Q: What chemical problem does this site on a phosphodiesterase from unclassified Deltaproteobacteria pose for a nanobody?

A: Its helices and loops mix greasy side chains with charged and polar ones, so a binder must cover hydrocarbon without stranding groups that need water or a hydrogen-bond partner. Nothing here has been made or assayed; all structures and outcomes are computed.

Q: The target sequence is: MRILCIADIHGHLAPLQQVLAFGKMQGCTLVLAAGDLCFPGAEPLQTWKALMTVRAHCVQGVSDRALAVVDPDDLSAWDAQQEQRIERLRRTQQELGDVILERLQRLPTIFRMTLEDGGELLLVHGSPSDPSTAITHDMTDEEILPLLDDEGASVVVCGGGHVPFERQVESTRIVCAGSVGESPTPGVIHAAILDTSSAGVQVRIVQLVIGEKP

The starting nanobody, our initial parent sequence, is: EVQLLESGGGLVQAGDSLRLSCAASGRTDLLIAMGWFRQAPGKEREFVAAINLSRGITYYADSVKGRFTISRDNAKNTVYLQMNSLKPEDTAIYYCAANVFFNRRTVTDPNEWDYWGQGTQVTVSS

Modelled complex:
């Protein structure tokens, strides 16, 4: 099986459309989305609809929960930049509407699947122990192990860190997909492709340039 | 609605210690992290420390590492800043902050914090 893993789309439709088209060209038959789907980018509704069209398995990220539960009237603005962020939250909630906001609130924090080799894959936003605590490339194994929460998974697919990487920590392969919409490298889309079989899992970290055609 | 109330500020001498408290009330179930910023006269607001409320992971500005300790009491919805070995450069208004969008990449950016207290003055004389 070939799996497209994405995360941290943040409501940026064009990068999402590009990485989904790439995944289709690569023969991916499953899409996993590790949260932070719709905020603060300019196209939250179209981003949600694109994910639903491809039947992506989505988990709840920090911004997904905040969209569902935060009242922008309760927030404090320190300066004009913070006021603009609050107004973008309000606009995003209005554009998505109550039905989609309820769907975001009900997203699971963990998605689980059995792999062809008998191992288990977890999809999470930050880490298995905590959606708000990301596993990052600059952590040691000793820092990562508590975040895995002794789940026993063979593969953990996660977002939240925005810098893509893969790493074996004891019995667990960690795959951080990076960010589709908000890479720390300007103009870049990050994703991962998993090839799964009875022999195990192979991981490719992929990088696309926004707007560049093959 | 979330409200944050700081306490524990005052006038101390260099080398002294001070403990700040921040009590959160209202919809505290929304909060992911709490922290402290400070602002000296004529300077920009700068990050001091933060704590993730679920796992207790802490973050510190380089200028306070080893001297300041942030801690939490989730039962009281309160965070503390223990400030040891205070210097005149630590003189500032200290603001408690909280957020529902915690992101360790931007923890030092005040624009990424959603709720703020009124501040408490800390003055360190030489």
């Amino acid at each position: 099986m070939r799996i497209l893993c994405i995360a941290d789309i943040h409501g940026h439709l064009a990068p999402l459309q590009q990485v989904l088209a790439f995944g289709k060209m690569q023969g991916c038959t499953l899409v996993l989305a590790a949260g932070d789907l719709c905020f603060p980018g300019a196209e939250p509704l179209q981003t949600w609809k694109a994910l639903m069209t491809v039947r992506a398995h989505c988990v709840q990220g920090v911004s997904d929960r905040a969209l569902a539960v935060v009242d922008p009237d309760d927030l404090s603005a320190w300066d004009a930049q913070q006021e603009q962020r609050i107004e973008r939250l309000r606009r995003t909630q209005q554009e998505l509407g109550d039905v989609i906001l309820e769907r975001l609130q009900r997203l699971p924090t963990i998605f689980r699947m059995t792999l062809e080799d008998g191992g288990e894959l977890l999809l999470v936003h930050g880490s298995p122990s905590d959606p708000s605590t990301a596993i990052t490339h600059d952590m040691t194994d000793e820092e990562i192990l508590p975040l895995l929460d002794d789940e026993g998974a063979s593969v953990v697919v996660c977002g939240g860190g925005h810098v893509p990487f893969e790493r074996q920590v004891e019995s667990t392969r960690i795959v951080c997909a990076g960010s589709v919409g908000e890479s720390p490298t300007p103009g870049v889309i990050h994703a991962a492709i998993l090839d799964t079989s009875s022999a195990g899992v192979q991981v490719r970290i992929v990088q696309l340039v926004i707007g560049e055609k093959p | 609605e979330v409200q944050l109330l700081e306490s524990g500020g005052g006038l101390v001498q260099a080398g002294d210690s001070l403990r700040l408290s921040c009590a959160a009330s209202g919809r505290t179930d929304l909060l992911i992290a709490m922290g402290w910023f400070r602002q000296a006269p004529g300077k920009e607001r700068e990050f001091v420390a933060a704590i993730n409320l679920s796992r207790g992971i802490t973050y510190y500005a380089d200028s306070v590492k080893g001297r300041f300790t942030i801690s939490r009491d989730n039962a009281k919805n309160t965070v503390y800043l223990q400030m040891n070995s205070l210097k005149p450069e630590d003189t500032a208004i200290y603001y408690c902050a909280a957020n529902v969008f915690f992101n360790r990449r931007t923890v030092t950016d005040p624009n990424e914090w959603d709720y703020w207290g009124q501040g408490t003055q800390v003055t360190v004389s030489s």

Numbering runs sequentially along each chain, with no antibody scheme. What does Phe102Trp do in the nanobody's CDR3?

A: It ranks lower. Phe102 only grazes target Val62 and Ser132, and the larger tryptophan leaves no reliable pose to explain the loss.

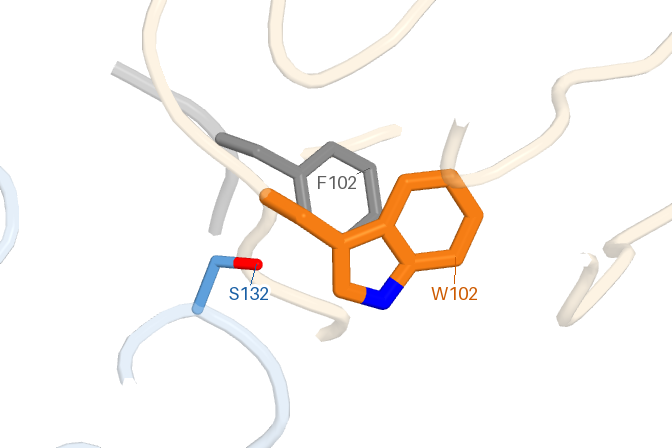
Phe102Trp overlaid on the parent's pose near Ser132, with the old side chain gray, the new orange and target residues blue. Each close-up shows one of several predicted models, with close polar atoms joined by dashes; the discussion ignores those that don't recur across predictions.

Q: What about Arg55Val in CDR2?

A: The ranking holds steady. Valine keeps arginine's packing against target Asp130 but loses its hydrogen bond to the Pro146 backbone. Bonds from binder Glu1 and Ser54 also go, so none seems essential.

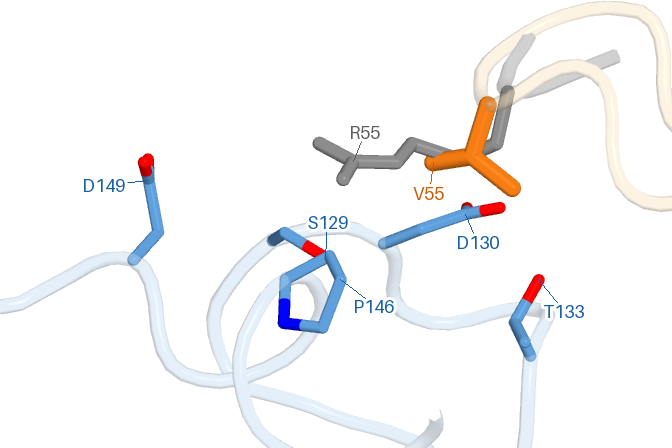
Arg55Val with target Asp130, Thr133 and Pro146.

Q: And Ser54Asp, next door?

A: It is predicted to diminish binding. Ser54 hydrogen-bonds to target Asp130, whereas the variant has no dependable pose. Two neighboring carboxylates would plausibly repel.

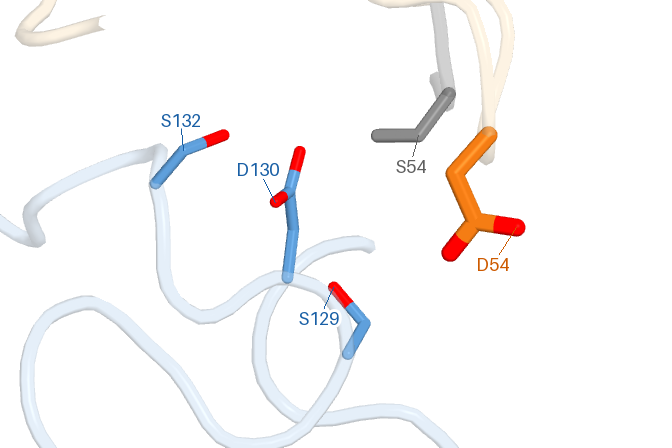
Ser54Asp with target Ser129, Asp130 and Ser132.

Q: How does Phe101Asn in CDR3 fare?

A: Predicted affinity is far lower. The ring nestles among target Phe39, Ser63, Ala66, Arg85 and Leu89. Small, polar asparagine probably cannot fill this largely greasy pocket, and its placement is uncertain.

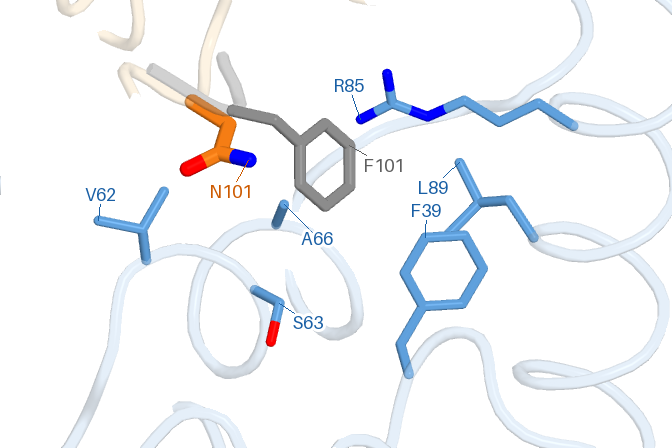
Phe101Asn overlaid on the parent's pose amid target Phe39, Ser63, Ala66, Arg85 and Leu89.

Q: What follows from Asp29Glu in CDR1?

A: The calculation is indifferent. Either acid just brushes target Arg65. Elsewhere, binder Arg27 gains a hydrogen bond to the Val69 backbone, while binder Asn52, Arg55 and Phe101 shed contacts.

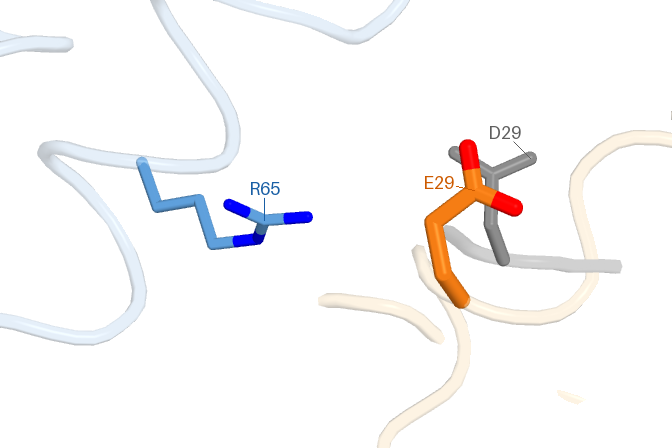
Asp29Glu beside target Arg65.

Q: What about reversing a CDR3 charge with Arg104Glu?

A: The modelled interface improves, and this becomes the parent sequence. Arginine hydrogen-bonds to target Thr136 and forms a salt bridge with Asp138; glutamate merely skims Ala134. The contacts do not explain the gain.

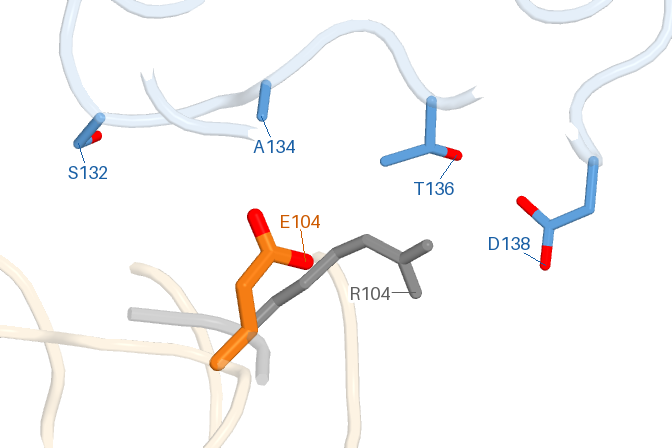
Arg104Glu with target Ala134, Thr136 and Asp138.

Q: And the adjacent Asn103Ser?

A: It is predicted to boost binding and is carried forward. Neither side chain holds a lasting target contact, but the backbone of binder Asp29 gains a hydrogen bond to target Arg65. The effect may be indirect, through loop shape.

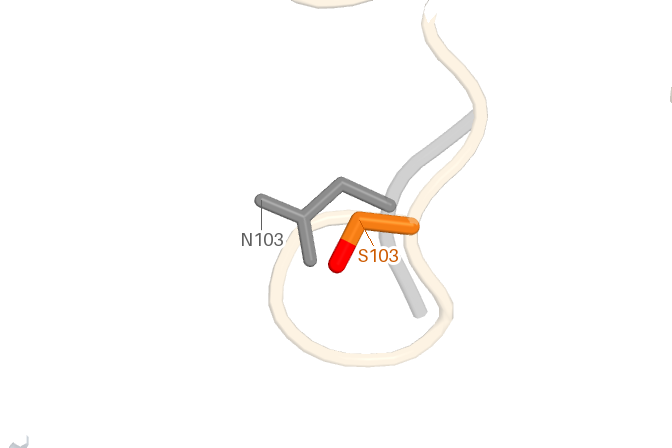
Asn103Ser, with no target residue close enough to show.

Q: Further along CDR3, what does Asn111Gly do?

A: Predicted affinity is about the same, so Asn111 stays. It packs against and hydrogen-bonds to target Gln81, while glycine sits loosely by Gln81, Gln82 and Arg85. The bond may be worth little more than those water supplies.

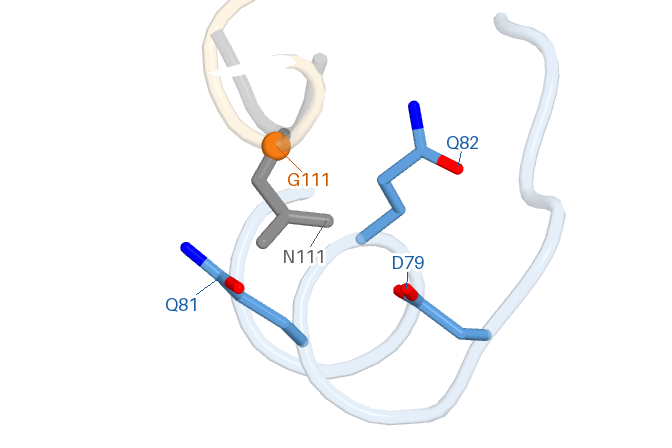
Asn111Gly with target Asp79, Gln81 and Gln82.

Q: How about Val100Ile in the same loop?

A: The calculation strongly disfavors it. Valine lies against target Ala66 and Val70; isoleucine keeps only Val70. The extra carbon may not fit this snug spot.

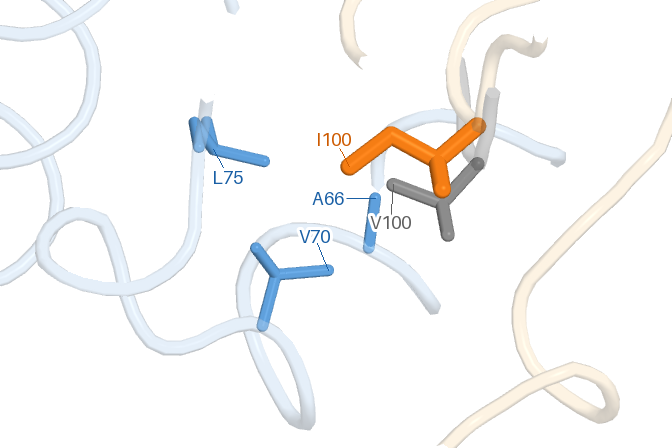
Val100Ile with target Ala66, Val70 and Leu75.

Q: What comes of Ser54Leu + Asp114Pro, in CDR2 and CDR3?

A: The pair ranks far lower. Ser54 bonds to target Asp130, and Asp114 pairs backbone to backbone with target Ser76. The variant has no trustworthy pose. Leucine lacks a hydroxyl and proline a backbone NH, so either or both could be responsible.

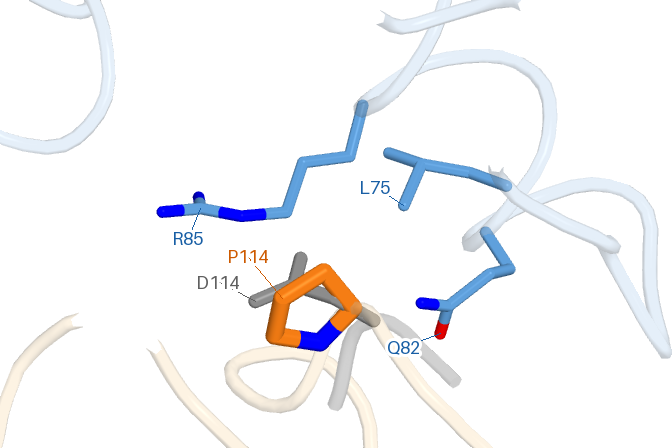
The Asp114Pro mutation with target Leu75, Gln82 and Arg85.

Q: And Met34Val in CDR1?

A: The modelled interface is essentially unchanged, and methionine remains. Neither residue steadily touches the target.

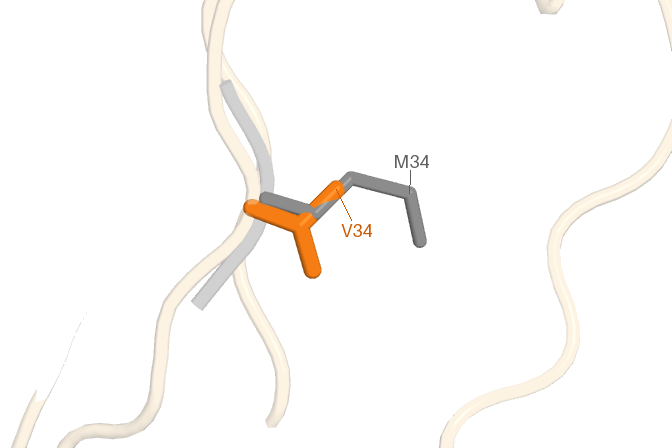
Met34Val, with no target residue within drawing range.

Q: What does Arg27Phe do in that loop?

A: Predicted affinity drops sharply. Arg27 makes only glancing contact with target Val69, and the variant cannot be placed with confidence. So faint a contact does not account for the loss.

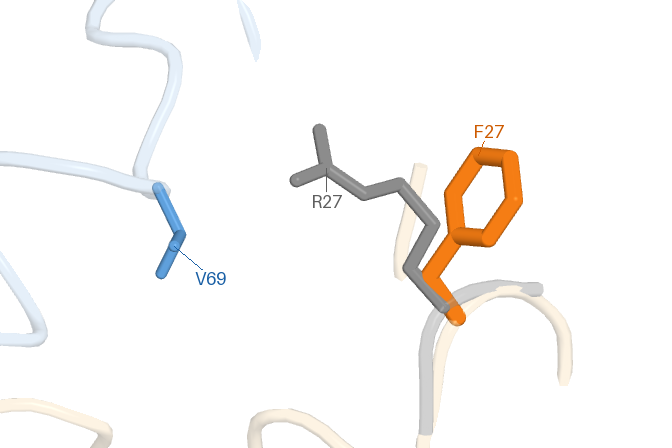
Arg27Phe near target Val69.

Q: How does Arg105Pro in CDR3 fare?

A: The modelled interface deteriorates badly. Proline still rests on target His162 but loses arginine's hydrogen bond to it. Binder Asp29 and Trp116 lose backbone bonds while Asn52 and Phe101 gain contacts, suggesting that the rigid ring shifts the whole fit.

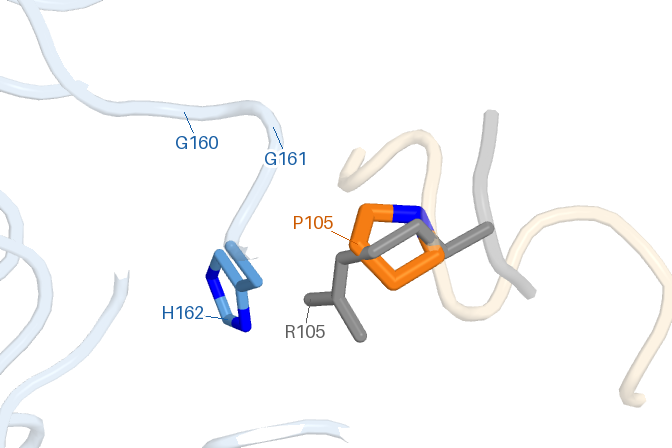
Arg105Pro with target Gly160, Gly161 and His162.

Q: What about Leu30Tyr in CDR1?

A: It is disfavored by the calculation. Both residues pack against target Val69, but with tyrosine the backbones of binder residues 29 and 30 no longer bond to target Arg65. The ring may displace the loop.

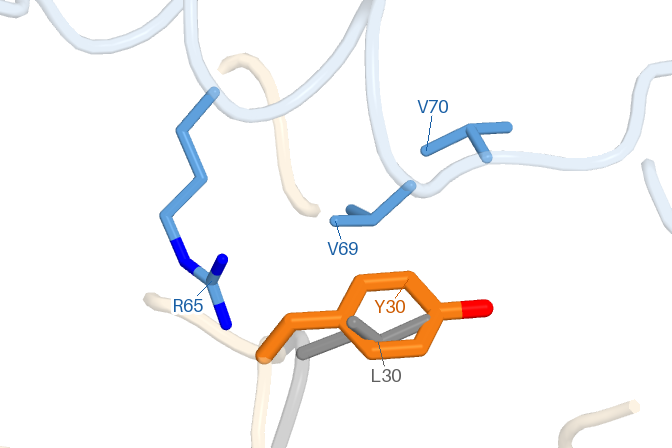
Leu30Tyr with target Arg65, Val69 and Val70.

Q: And Arg55Leu + Ile57Tyr in CDR2?

A: Together they rank higher and enter the parent sequence. Leu55 keeps the packing on target Asp130 and adds Thr133. Where Ile57 scarcely reaches Thr133, tyrosine lies against it and Leu147. Binder Arg105 also gains a bond to the Gly160 backbone. Broader packing probably helps, though neither mutation can be credited alone.

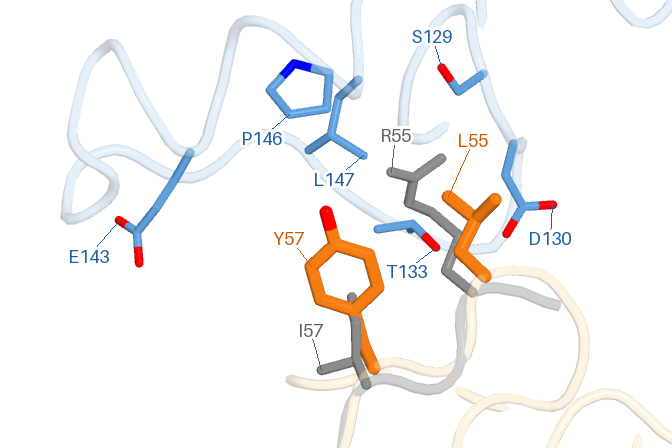
Arg55Leu + Ile57Tyr with target Asp130, Thr133 and Leu147.

Q: What happens with Leu30Ile + Leu55Phe, in CDR1 and CDR2?

A: The pair is predicted to diminish binding greatly. Leu30 engages target Arg65 and Val69, and Leu55 covers Asp130 and Thr133; their replacements yield no reliable pose. Branching nearer the backbone at 30 or a bulky ring at 55 could be the cause.

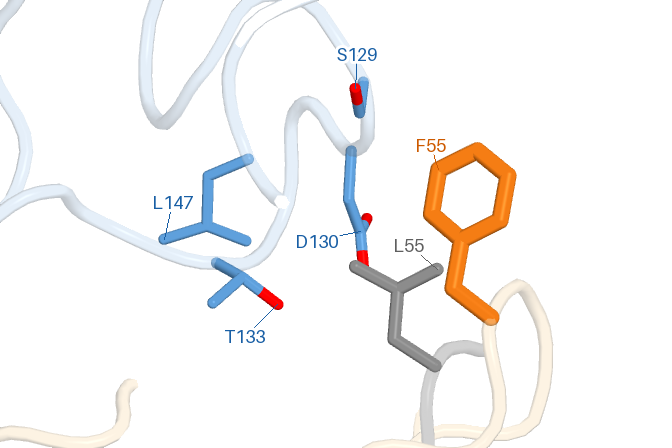
The Leu55Phe mutation with target Asp130, Thr133 and Leu147.

Q: And Asp114Leu in CDR3?

A: It ranks much lower. Leucine packs against target Val70 and Leu75, but the backbone bond to Ser76 disappears. Binder Asn52 loses its bond to Ser132, and Phe101 slips from Phe39 and Ser63 toward Val62. The new greasy contact seems to cost the wider fit.

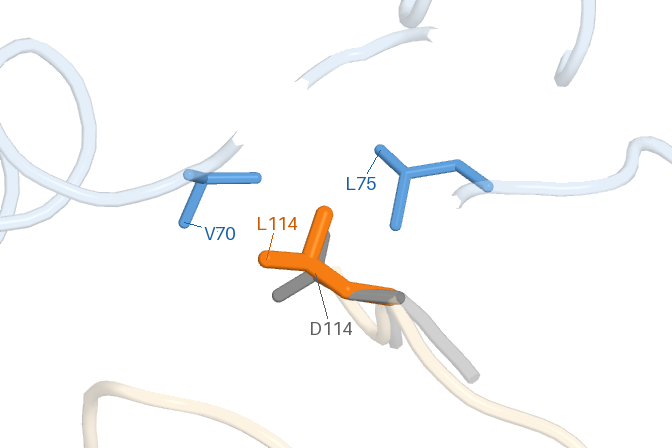
Asp114Leu with target Val70 and Leu75.

Q: Which design is best overall?

A: The one carrying Arg55Leu + Ile57Tyr + Asn103Ser + Arg104Glu, which ranks far above the start and has a confidently predicted interface. In this model, Glu104 hydrogen-bonds to the target's Ala134 backbone.

Its sequence is: EVQLLESGGGLVQAGDSLRLSCAASGRTDLLIAMGWFRQAPGKEREFVAAINLSLGYTYYADSVKGRFTISRDNAKNTVYLQMNSLKPEDTAIYYCAANVFFSERTVTDPNEWDYWGQGTQVTVSS

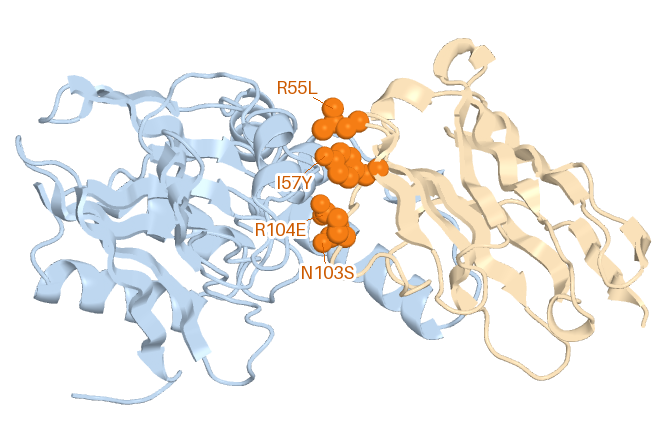
The final complex, with the target pale blue, the binder pale orange and the changed side chains as orange spheres.

Q: What does this target want from a binder?

A: The predictions favor a CDR3 with aromatic Phe101 in the pocket by target Phe39 and Leu89, compact Val100 against Ala66 and Val70, and Arg105 hydrogen-bonding to Gly160 and His162. Serine is preferred at 103 and glutamate at 104. Binder Asp114 and Trp116 hold the target's Ser76 through backbone bonds.

In CDR1, they favor Leu30 on target Val69, with its backbone bonded to Arg65. In CDR2, they favor small, neutral Ser54 by target Asp130, and the Leu55 and Tyr57 pair over Thr133 and Leu147. Positions 29, 34 and 111 tolerate the replacements tried.

They argue against an acid at 54, a small polar residue at 101, proline at 105, leucine at 114, phenylalanine at 27, and extra bulk at 30, 100 or 102. Added hydrophobic contact appears useful only when the existing backbone bonds and pocket fit survive.